# A nanobody against an HPt domain

The nanobody in this tutorial covers a mostly helical surface of an HPt domain-containing protein from Bacillota, where methionines, phenylalanines and other hydrophobic residues lie beside acidic and polar ones. Every structure and every statement about binding here comes from prediction, and none from a laboratory measurement.

The target, possibly one domain of a longer protein: MQTFKEIFEAYGADYETTMERFMGSEETYREFLDMLFDDDNLANLGEAIESGNLDMAFEAAHTLKGVAGNMGLKRLYEAVCDMVDPLRRREQRNDYDVLYESVKTEFHEVDKLRQSLKKGERI

The starting nanobody: QVQLVESGGGLVQAGGSLRLSCAASGFTIRFGIVYWYRQAPGKEREWVAAITNRRDRTEYADSVKGRFTISRDNAKNTVYLQMNSLKPEDTAVYYCYVLTLQSYWGQGTQVTVSA

The predicted pose of the binder on its target:
Amino acid sequence: MQTFKEIFEAYGADYETTMERFMGSEETYREFLDMLFDDDNLANLGEAIESGNLDMAFEAAHTLKGVAGNMGLKRLYEAVCDMVDPLRRREQRNDYDVLYESVKTEFHEVDKLRQSLKKGERI
Amino acid sequence: QVQLVESGGGLVQAGGSLRLSCAASGFTIRFGIVYWYRQAPGKEREWVAAITNRRDRTEYADSVKGRFTISRDNAKNTVYLQMNSLKPEDTAVYYCYVLTLQSYWGQGTQVTVSA
């Protein structure tokens, strides 16, 4: 049976730095992670990309970047940064939907982490 | 539309008390962790106190422990910092910071403690 710390670090995240932000409360962290999957952050980004609205896309991506950073979700954070950087400049690109697919992939990996942390078992 | 606003700062003599408020609008603090930080002139921002969303667990920096009390009123969407036995070293701009899924900072309120 793996500990929360072991599962979290196997994902590639820094347990100590992240848990300091959550006052050492693994229970609070799990609740925030559940809220992430009840929230529309990812869908809002998808809609903005689909509509071609780069201002909305930047705002949505920047929000998701902040959430991923606060939660110590390194891989998701990096995938979102790949979108945030060109969106900050409002670059016209044909590959935003490809970048968004990478974000969705990492979001799915976070869901696997979330389920493992609930059960205390390996993915 | 999203705001986090501190109030209750001011000038007070050493040994006195102040109560700071941090009111949120455009989002709820109910599930958030709330922190107070302070920044004195020429110094880095430092953590002062924190309160979690669960059973209102609190923690304090050693420099304020026993003198400061953090509390929250979720119905009023507001957090408080009661500061007693104030010292000149407590002089700073005090900021509240709320961690939900996102992060929110207040604009700060000045506390000045004269000798």
């Amino acid at each position: 049976m793996q500990t929360f710390k072991e599962i979290f670090e196997a994902y590639g995240a820094d347990y100590e730095t992240t848990m300091e932000r959550f006052m050492g409360s693994e229970e609070t962290y799990r609740e925030f992670l559940d809220m992430l999957f009840d929230d529309d952050n990812l869908a809002n980004l998808g809609e903005a990309i689909e509509s071609g609205n780069l201002d909305m896309a930047f705002e949505a991506a920047h929000t998701l970047k902040g959430v991923a950073g606060n939660m110590g979700l390194k891989r998701l954070y990096e995938a979102v940064c790949d979108m945030v950087d060109p969106l900050r400049r409002r670059e016209q690109r044909n590959d935003y939907d490809v970048l968004y697919e990478s974000v969705k992939t990492e979001f799915h990996e976070v869901d696997k982490l979330r389920q493992s942390l609930k059960k205390g078992e390996r993915i | 539309q999203v705001q986090l606003v501190e109030s209750g700062g001011g000038l007070v003599q050493a040994g006195g008390s102040l109560r700071l408020s941090c009111a949120a609008s455009g989002f709820t603090i109910r599930f958030g962790i709330v922190y107070w930080y302070r920044q004195a002139p020429g110094k880095e921002r430092e953590w002062v106190a924190a309160i979690t969303n669960r059973r209102d667990r609190t923690e304090y920096a050693d420099s304020v422990k026993g003198r400061f009390t953090i509390s929250r009123d979720n119905a009023k969407n507001t957090v408080y910092l009661q500061m007693n036995s104030l010292k000149p070293e407590d002089t700073a701009v005090y900021y509240c910071y709320v961690l939900t899924l996102q992060s929110y900072w207040g604009q700060g309120t000045q506390v000045t403690v004269s000798a």

Residues are numbered sequentially along each chain, without an antibody numbering scheme. Each mutant is compared with the parent sequence, meaning the best design so far, and every swap is in the binder.

## The loop around Met23 and the hydrophobic face

What happens when R30S and R57S remove two arginines? Arg30, in CDR1, has no steady contact, while Arg57, in CDR2, lies against the target's Met23 and hydrogen-bonds to its backbone. The predicted effect is about neutral, and the parent sequence stays. Ser57 only grazes Met23 and binder Arg54 loses its salt bridge to target Glu27, but binder Ile33 gains contact with target Phe32. The hold of Arg57 on Met23 appears dispensable.

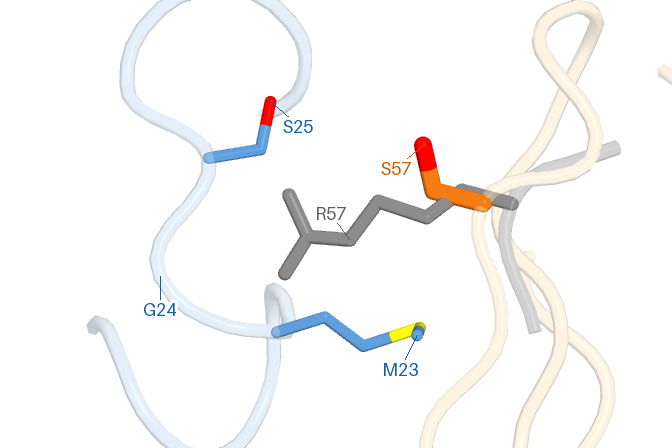
R57S beside target Met23, Gly24 and Ser25, with the old side chain in gray, the new one in orange and target residues in blue. Each close-up shows one of several predicted models, with close polar atoms joined by dashes; the discussion ignores those that don't recur across predictions.

How does the binder fare with Y35L and R57V? Tyr35, in CDR1, hydrogen-bonds to the backbone of target Arg21, and Arg57 holds Met23. The calculation strongly disfavors this mutant and cannot place it reliably on the target. Since position 57 has already accepted serine, suspicion falls on Leu35, which has no hydroxyl to offer, though valine at 57 is not cleared.

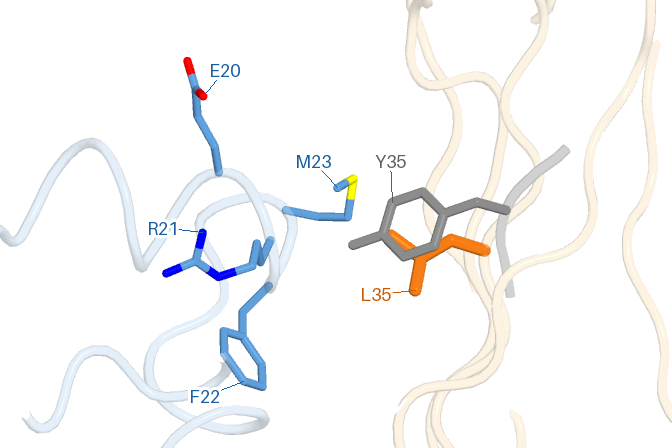
Y35L beside target Glu20, Arg21, Phe22 and Met23.

What do F31L, Y35K and L101G do together? Phe31 rests on target Met35, and Tyr35 bonds to Arg21. Leu101, in CDR3, nestles among the target's Phe32, Met35, Leu36, Asp39 and Val67, while its backbone hydrogen-bonds to Asn70. The predicted effect is strongly negative, with no trustworthy complex. Glycine would leave that largely hydrophobic patch uncovered, but either CDR1 swap may share the blame.

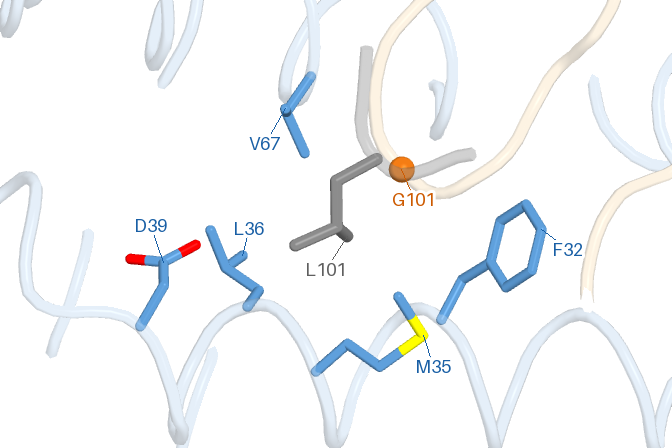
L101G with target Phe32, Met35, Leu36, Asp39 and Val67.

And what of Y35H, N53Y and L101Q? Besides Tyr35 and Leu101, these replace Asn53 of CDR2, which hydrogen-bonds to target Thr28 and Glu31. The mutant is predicted to be highly deleterious, and its placement is uncertain. Histidine may be too short to reach the Arg21 backbone, and glutamine brings a polar amide to a greasy surface, but the swaps cannot be separated.

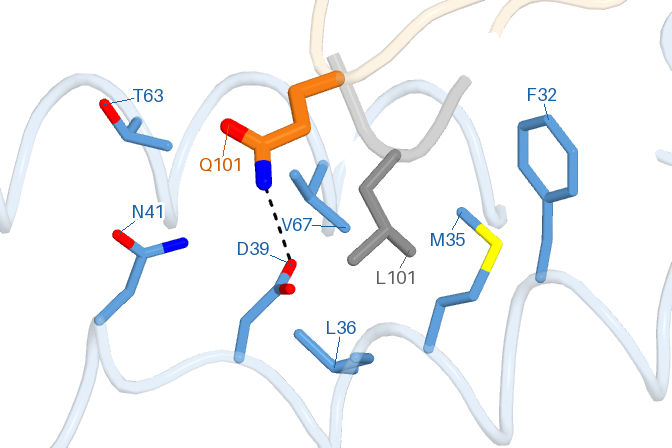
L101Q with target Phe32, Met35, Leu36, Asp39, Asn41, Thr63 and Val67.

How does the interface respond to R54D and L99K? Arg54, in CDR2, forms salt bridges with target Glu27 and Glu31, and Leu99, in CDR3, sits against Arg21, Phe22, Phe32 and Asn70. Predicted binding falls sharply, and no dependable pose emerges. Both swaps have a plausible cost: aspartate faces two like charges, and lysine carries a charge toward two aromatic rings.

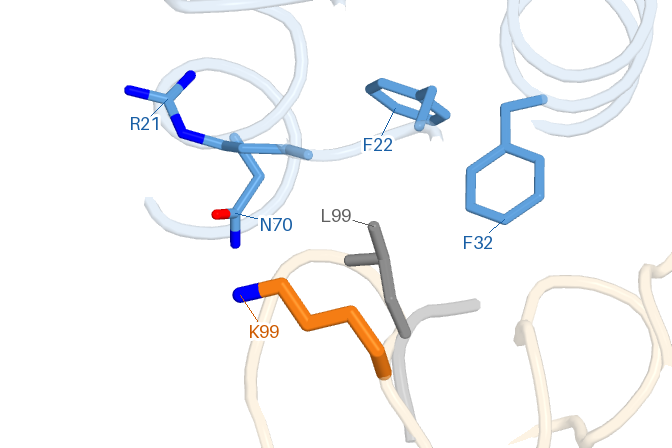
L99K with target Arg21, Phe22, Phe32 and Asn70.

What if the two CDR3 leucines change through L99M and L101W? Leu99 covers the target's Phe22 and Phe32, and Leu101 the neighboring patch around Leu36 and Val67. The pair is heavily disfavored by the calculation, which finds no convincing complex. Both replacements are hydrophobic, so shape probably matters too, with tryptophan's bulk one possible obstacle.

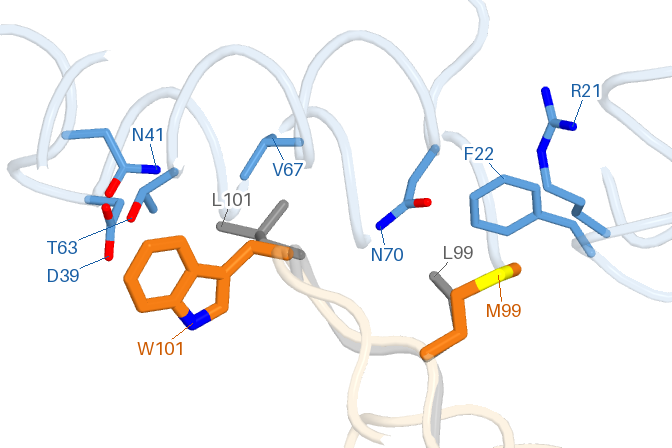
L101W and L99M, laid onto the parent's pose, with target Arg21, Phe22, Asp39, Asn41, Thr63, Val67 and Asn70.

Where do I51V, Y97A and L101K lead? Ile51 only brushes target Met23 and Tyr97 only brushes Asn70, whereas Leu101 lies in its hydrophobic patch. The predicted effect is strongly negative, and the binder has no reliable position. Lysine might in principle pair with target Asp39, but most of its surroundings would be nonpolar. The other swaps could also disturb the nanobody's own packing.

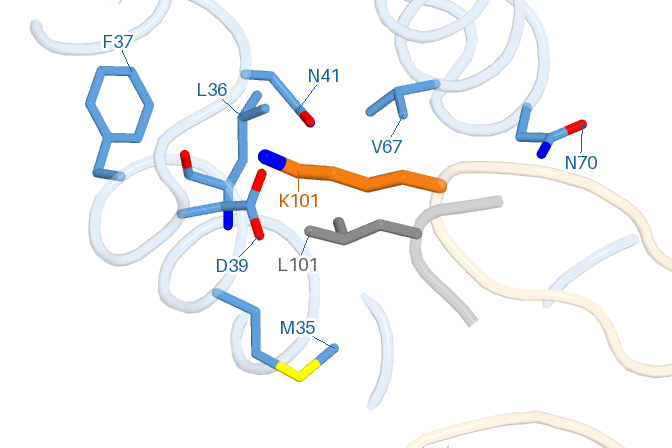
L101K, laid onto the parent's pose, with target Met35, Leu36, Phe37, Asp39, Asn41, Val67 and Asn70.

## The acidic helix and the edges of the site

What comes of N53Q and R54K in CDR2? Asn53 bonds to target Thr28 and Glu31, and Arg54 bridges Glu27 and Glu31. The calculation sees little difference, so the parent sequence is kept. Gln53 retains the hydrogen bond to Glu31 and Lys54 the salt bridge to it, while the links to Thr28 and Glu27 go. Keeping an amide and a positive charge near Glu31 seems to be enough.

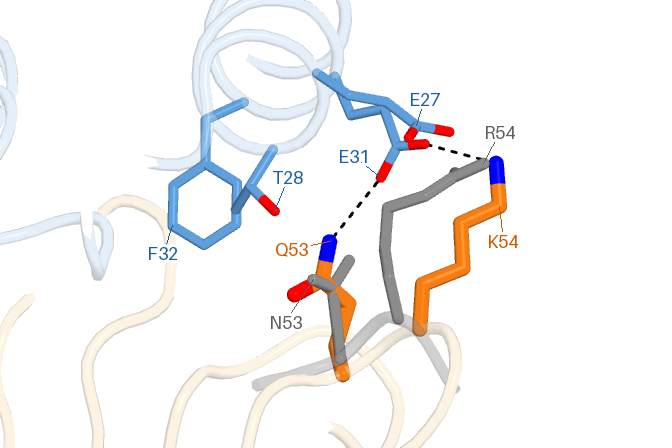
R54K and N53Q with target Glu27, Thr28, Glu31 and Phe32.

How does CDR3 take T100V, L101M and S103I? Thr100 lightly touches target Phe32, Leu101 occupies the hydrophobic patch, and Ser103 hydrogen-bonds to Asn70. These swaps are predicted to be very deleterious, leaving the complex unresolved. Isoleucine cannot make the serine's side-chain bond, and methionine lacks leucine's branched shape, though neither is shown to be the cause.

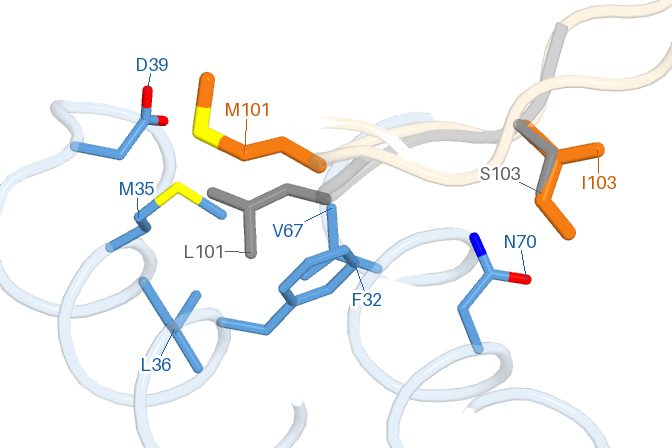
L101M and S103I, laid onto the parent's pose, with target Phe32, Met35, Leu36, Asp39, Val67 and Asn70.

What follows from F31N, V34T and T52N? Phe31 lies on target Met35, Val34 has no lasting target contact, and Thr52 lies on Met23. The predicted effect is positive, and this mutant becomes the parent sequence. Asn31 and Asn52 touch the same methionines, Thr34 stays off the target, and Leu101 loses a contact with Phe32 that comes and goes between models. These contacts do not explain the gain, though they suggest position 31 needs no aromatic ring.

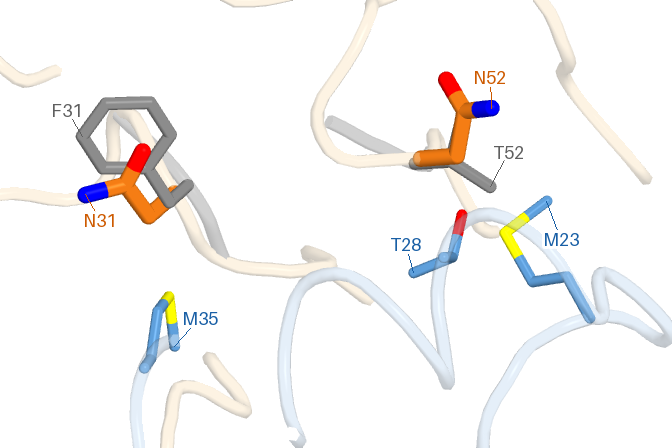
F31N and T52N with target Met23, Thr28 and Met35.

On this new background, what do N31I, R54Y and E59Y bring? Asn31 touches target Met35, Arg54 pairs with Glu27 and Glu31, and Glu59 rests against Met23. The calculation disfavors the mutant by a wide margin. Tyr54 lies on Glu27 without a salt bridge, Ile31 only skims Phe32 and Met35, and Tyr59 keeps the Met23 contact. Binder Tyr35 gains Met23 and Leu101 regains Phe32, but Ile33 and Asn52 both leave Met23. The lost charge pairing and this rearrangement are plausible causes.

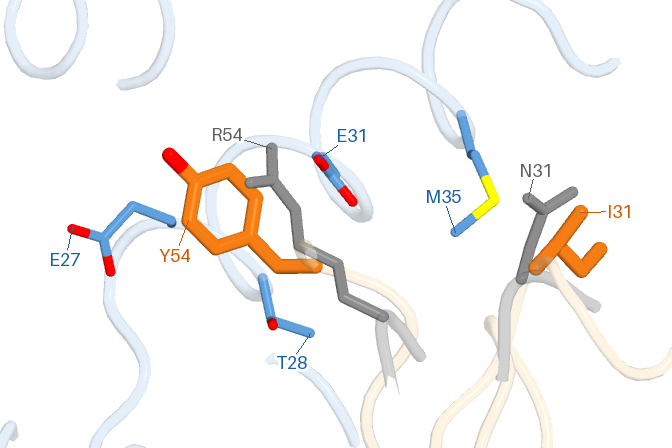
R54Y and N31I with target Glu27, Thr28, Glu31 and Met35.

How much difference do G32V and Q102N make? The binder's Gly32 just reaches the target's Phe32, and Gln102, in CDR3, leans on Thr63. The predicted effect is large and negative, with no credible pose. Valine may crowd the interface or resist a backbone conformation that glycine allows, and the shorter asparagine may fall short of Thr63.

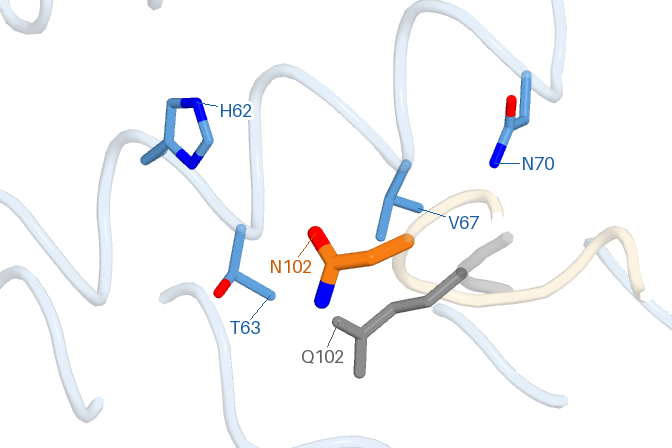
Q102N, laid onto the parent's pose, with target His62, Thr63, Val67 and Asn70.

What happens when R54K and R57S, each seen before with another partner, are combined? Arg54 bridges target Glu27 and Glu31, and Arg57 holds Met23. The pair is predicted to be beneficial and is carried into the parent sequence. Lys54 pairs with Glu31, Ser57 hardly meets Met23, and binder Arg55 now forms a salt bridge with Glu27. Asn52 trades Met23 for a hydrogen bond to Thr28, while Asn53 gives up its bonds to Thr28 and Glu31. Both swaps appeared in neutral mutants earlier, so the gain may depend on their pairing or on the changed background, which lets CDR2 settle differently.

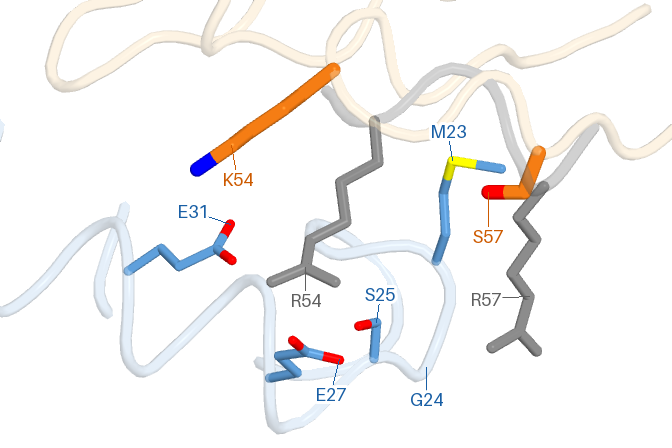
R54K and R57S with target Met23, Gly24, Ser25, Glu27 and Glu31.

## CDR3 and the tip of CDR2

What is the effect of R55I, T58N and L101F? Arg55 forms salt bridges with target Glu27 and Glu31, Thr58 grazes Met23, and Leu101 sits in its patch. This mutant is disfavored by the calculation. Ile55 has no steady contact, and Asn58 still grazes Met23. Phe101 covers Met35, Leu36, Asp39 and Val67 but loses Phe32 and the backbone bond to Asn70, while binder Ser103 also releases Asn70 and Asn31 leaves Met35. The ring seems to fit at the price of shifting the loop, and the missing salt bridges probably add to the cost.

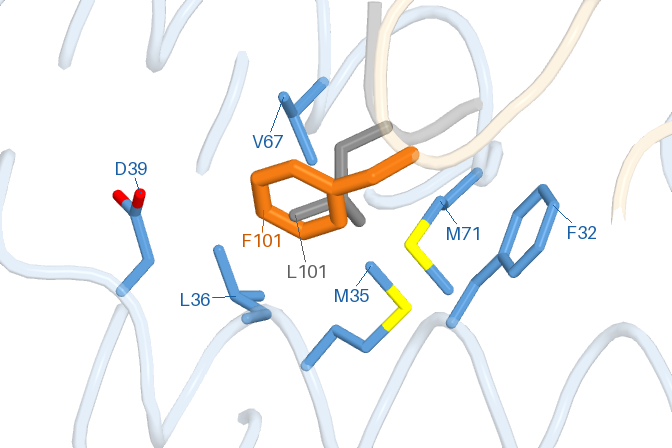
L101F with target Phe32, Met35, Leu36, Asp39, Val67 and Met71.

How does L101F fare alongside K54R instead? Lys54 pairs with target Glu31, Leu101 covers the hydrophobic patch, and Arg55 stays in place. The predicted effect is strongly negative, and this time the pose is unreliable. Arginine served at 54 in earlier parents, which points toward Phe101, but the contacts do not explain why this mutant suffers more than the previous one.

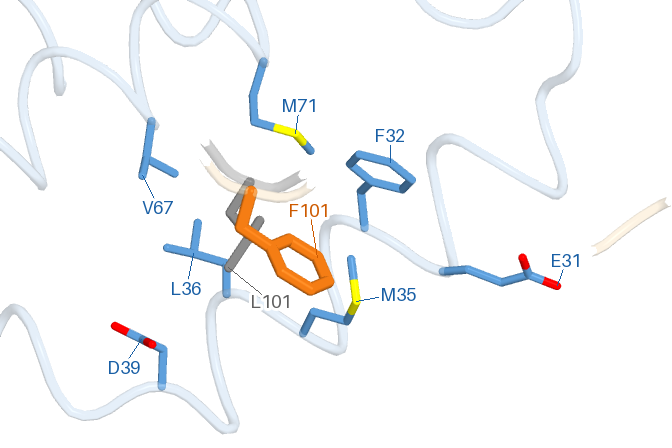
L101F, laid onto the parent's pose, with target Glu31, Phe32, Met35, Leu36, Asp39, Val67 and Met71.

What about I33L with L101W? Ile33, in CDR1, lies against the target's Phe22, Met23 and Thr28, and Leu101 against the patch around Leu36. The swaps are predicted to be severely deleterious, and the binder cannot be placed with confidence. Tryptophan may again be too large, although leucine's different branching at 33 could matter as well.

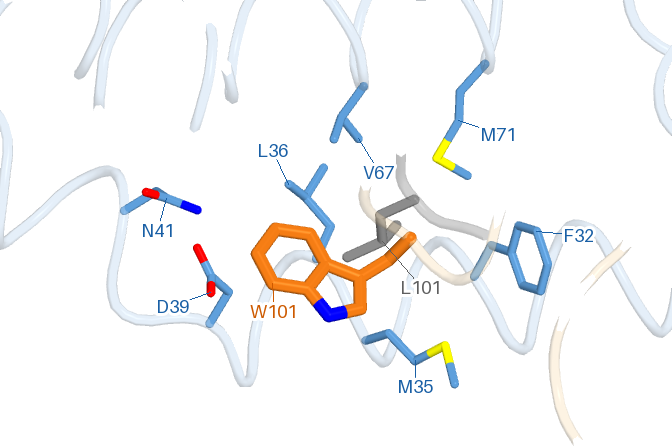
L101W with target Phe32, Met35, Leu36, Asp39, Asn41, Val67 and Met71.

What results from D56G and S103D? Asp56, in CDR2, has no stable target contact, and Ser103 hydrogen-bonds to target Asn70. The calculation favors this mutant, which becomes the parent sequence. Gly56 remains off the target, Asp103 only brushes Asn70, and Leu101 again loses Phe32, so no new contact accounts for the gain. Removing a negative charge near the target's glutamates, or easing the CDR2 turn with glycine, might help, but neither swap is tested alone.

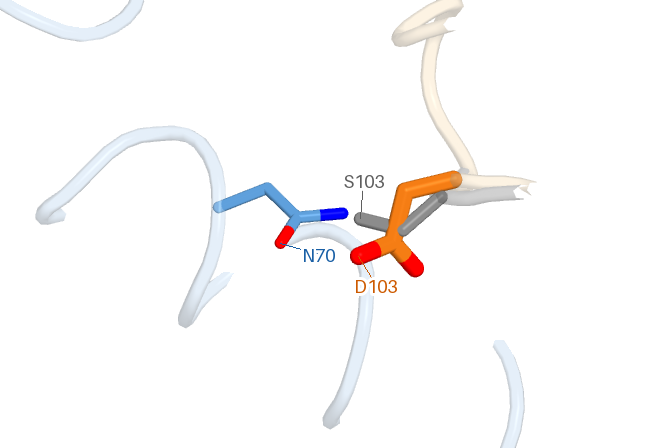
S103D beside target Asn70.

## The whole interface

That last mutant is the best design overall. It carries F31N, V34T, T52N, R54K, D56G, R57S and S103D, its modelled interface is confident, and its predicted binding is far better than that of the starting nanobody.

Its sequence: QVQLVESGGGLVQAGGSLRLSCAASGFTIRNGITYWYRQAPGKEREWVAAINNKRGSTEYADSVKGRFTISRDNAKNTVYLQMNSLKPEDTAVYYCYVLTLQDYWGQGTQVTVSA

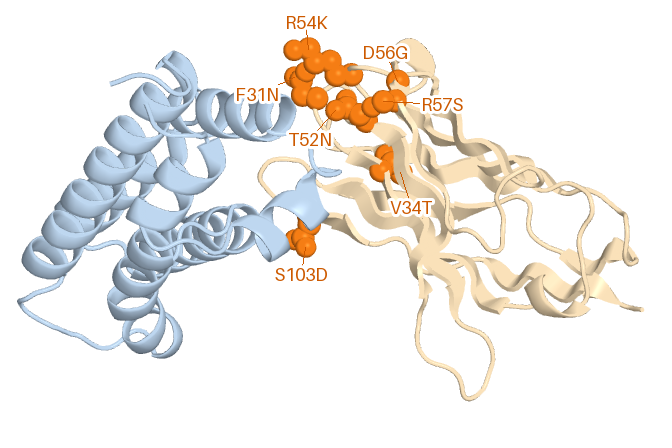
The final complex, with the target in pale blue, the binder in pale orange and the side chains that differ from the start as orange spheres.

The predictions favor a hydrophobic center built from medium-sized, branched side chains. Binder Leu101 covers target Met35, Leu36 and Val67 and bonds through its backbone to Asn70, while Leu99 and Ile33 cover Phe22 and Phe32. Tyr35 supplies a hydrogen bond to the Arg21 backbone, and Gly32 and Gln102 line the site. Every mutant altering one of these positions is disfavored, though always with other swaps present. Leu101 has the most evidence, since smaller, polar, charged, unbranched and aromatic replacements all appear only in disfavored mutants.

Facing the target's Glu27 and Glu31, the predictions favor positive charge, here Lys54 and Arg55, with Asn52 bonding to Thr28 nearby. The rim is more forgiving: position 31 accepts asparagine, position 57 serine, and position 103 aspartate, even without its hydrogen bond. What the calculations advise against is resizing or charging the hydrophobic center, giving up Tyr35, and replacing the basic residues at 54 and 55 with acidic or uncharged ones.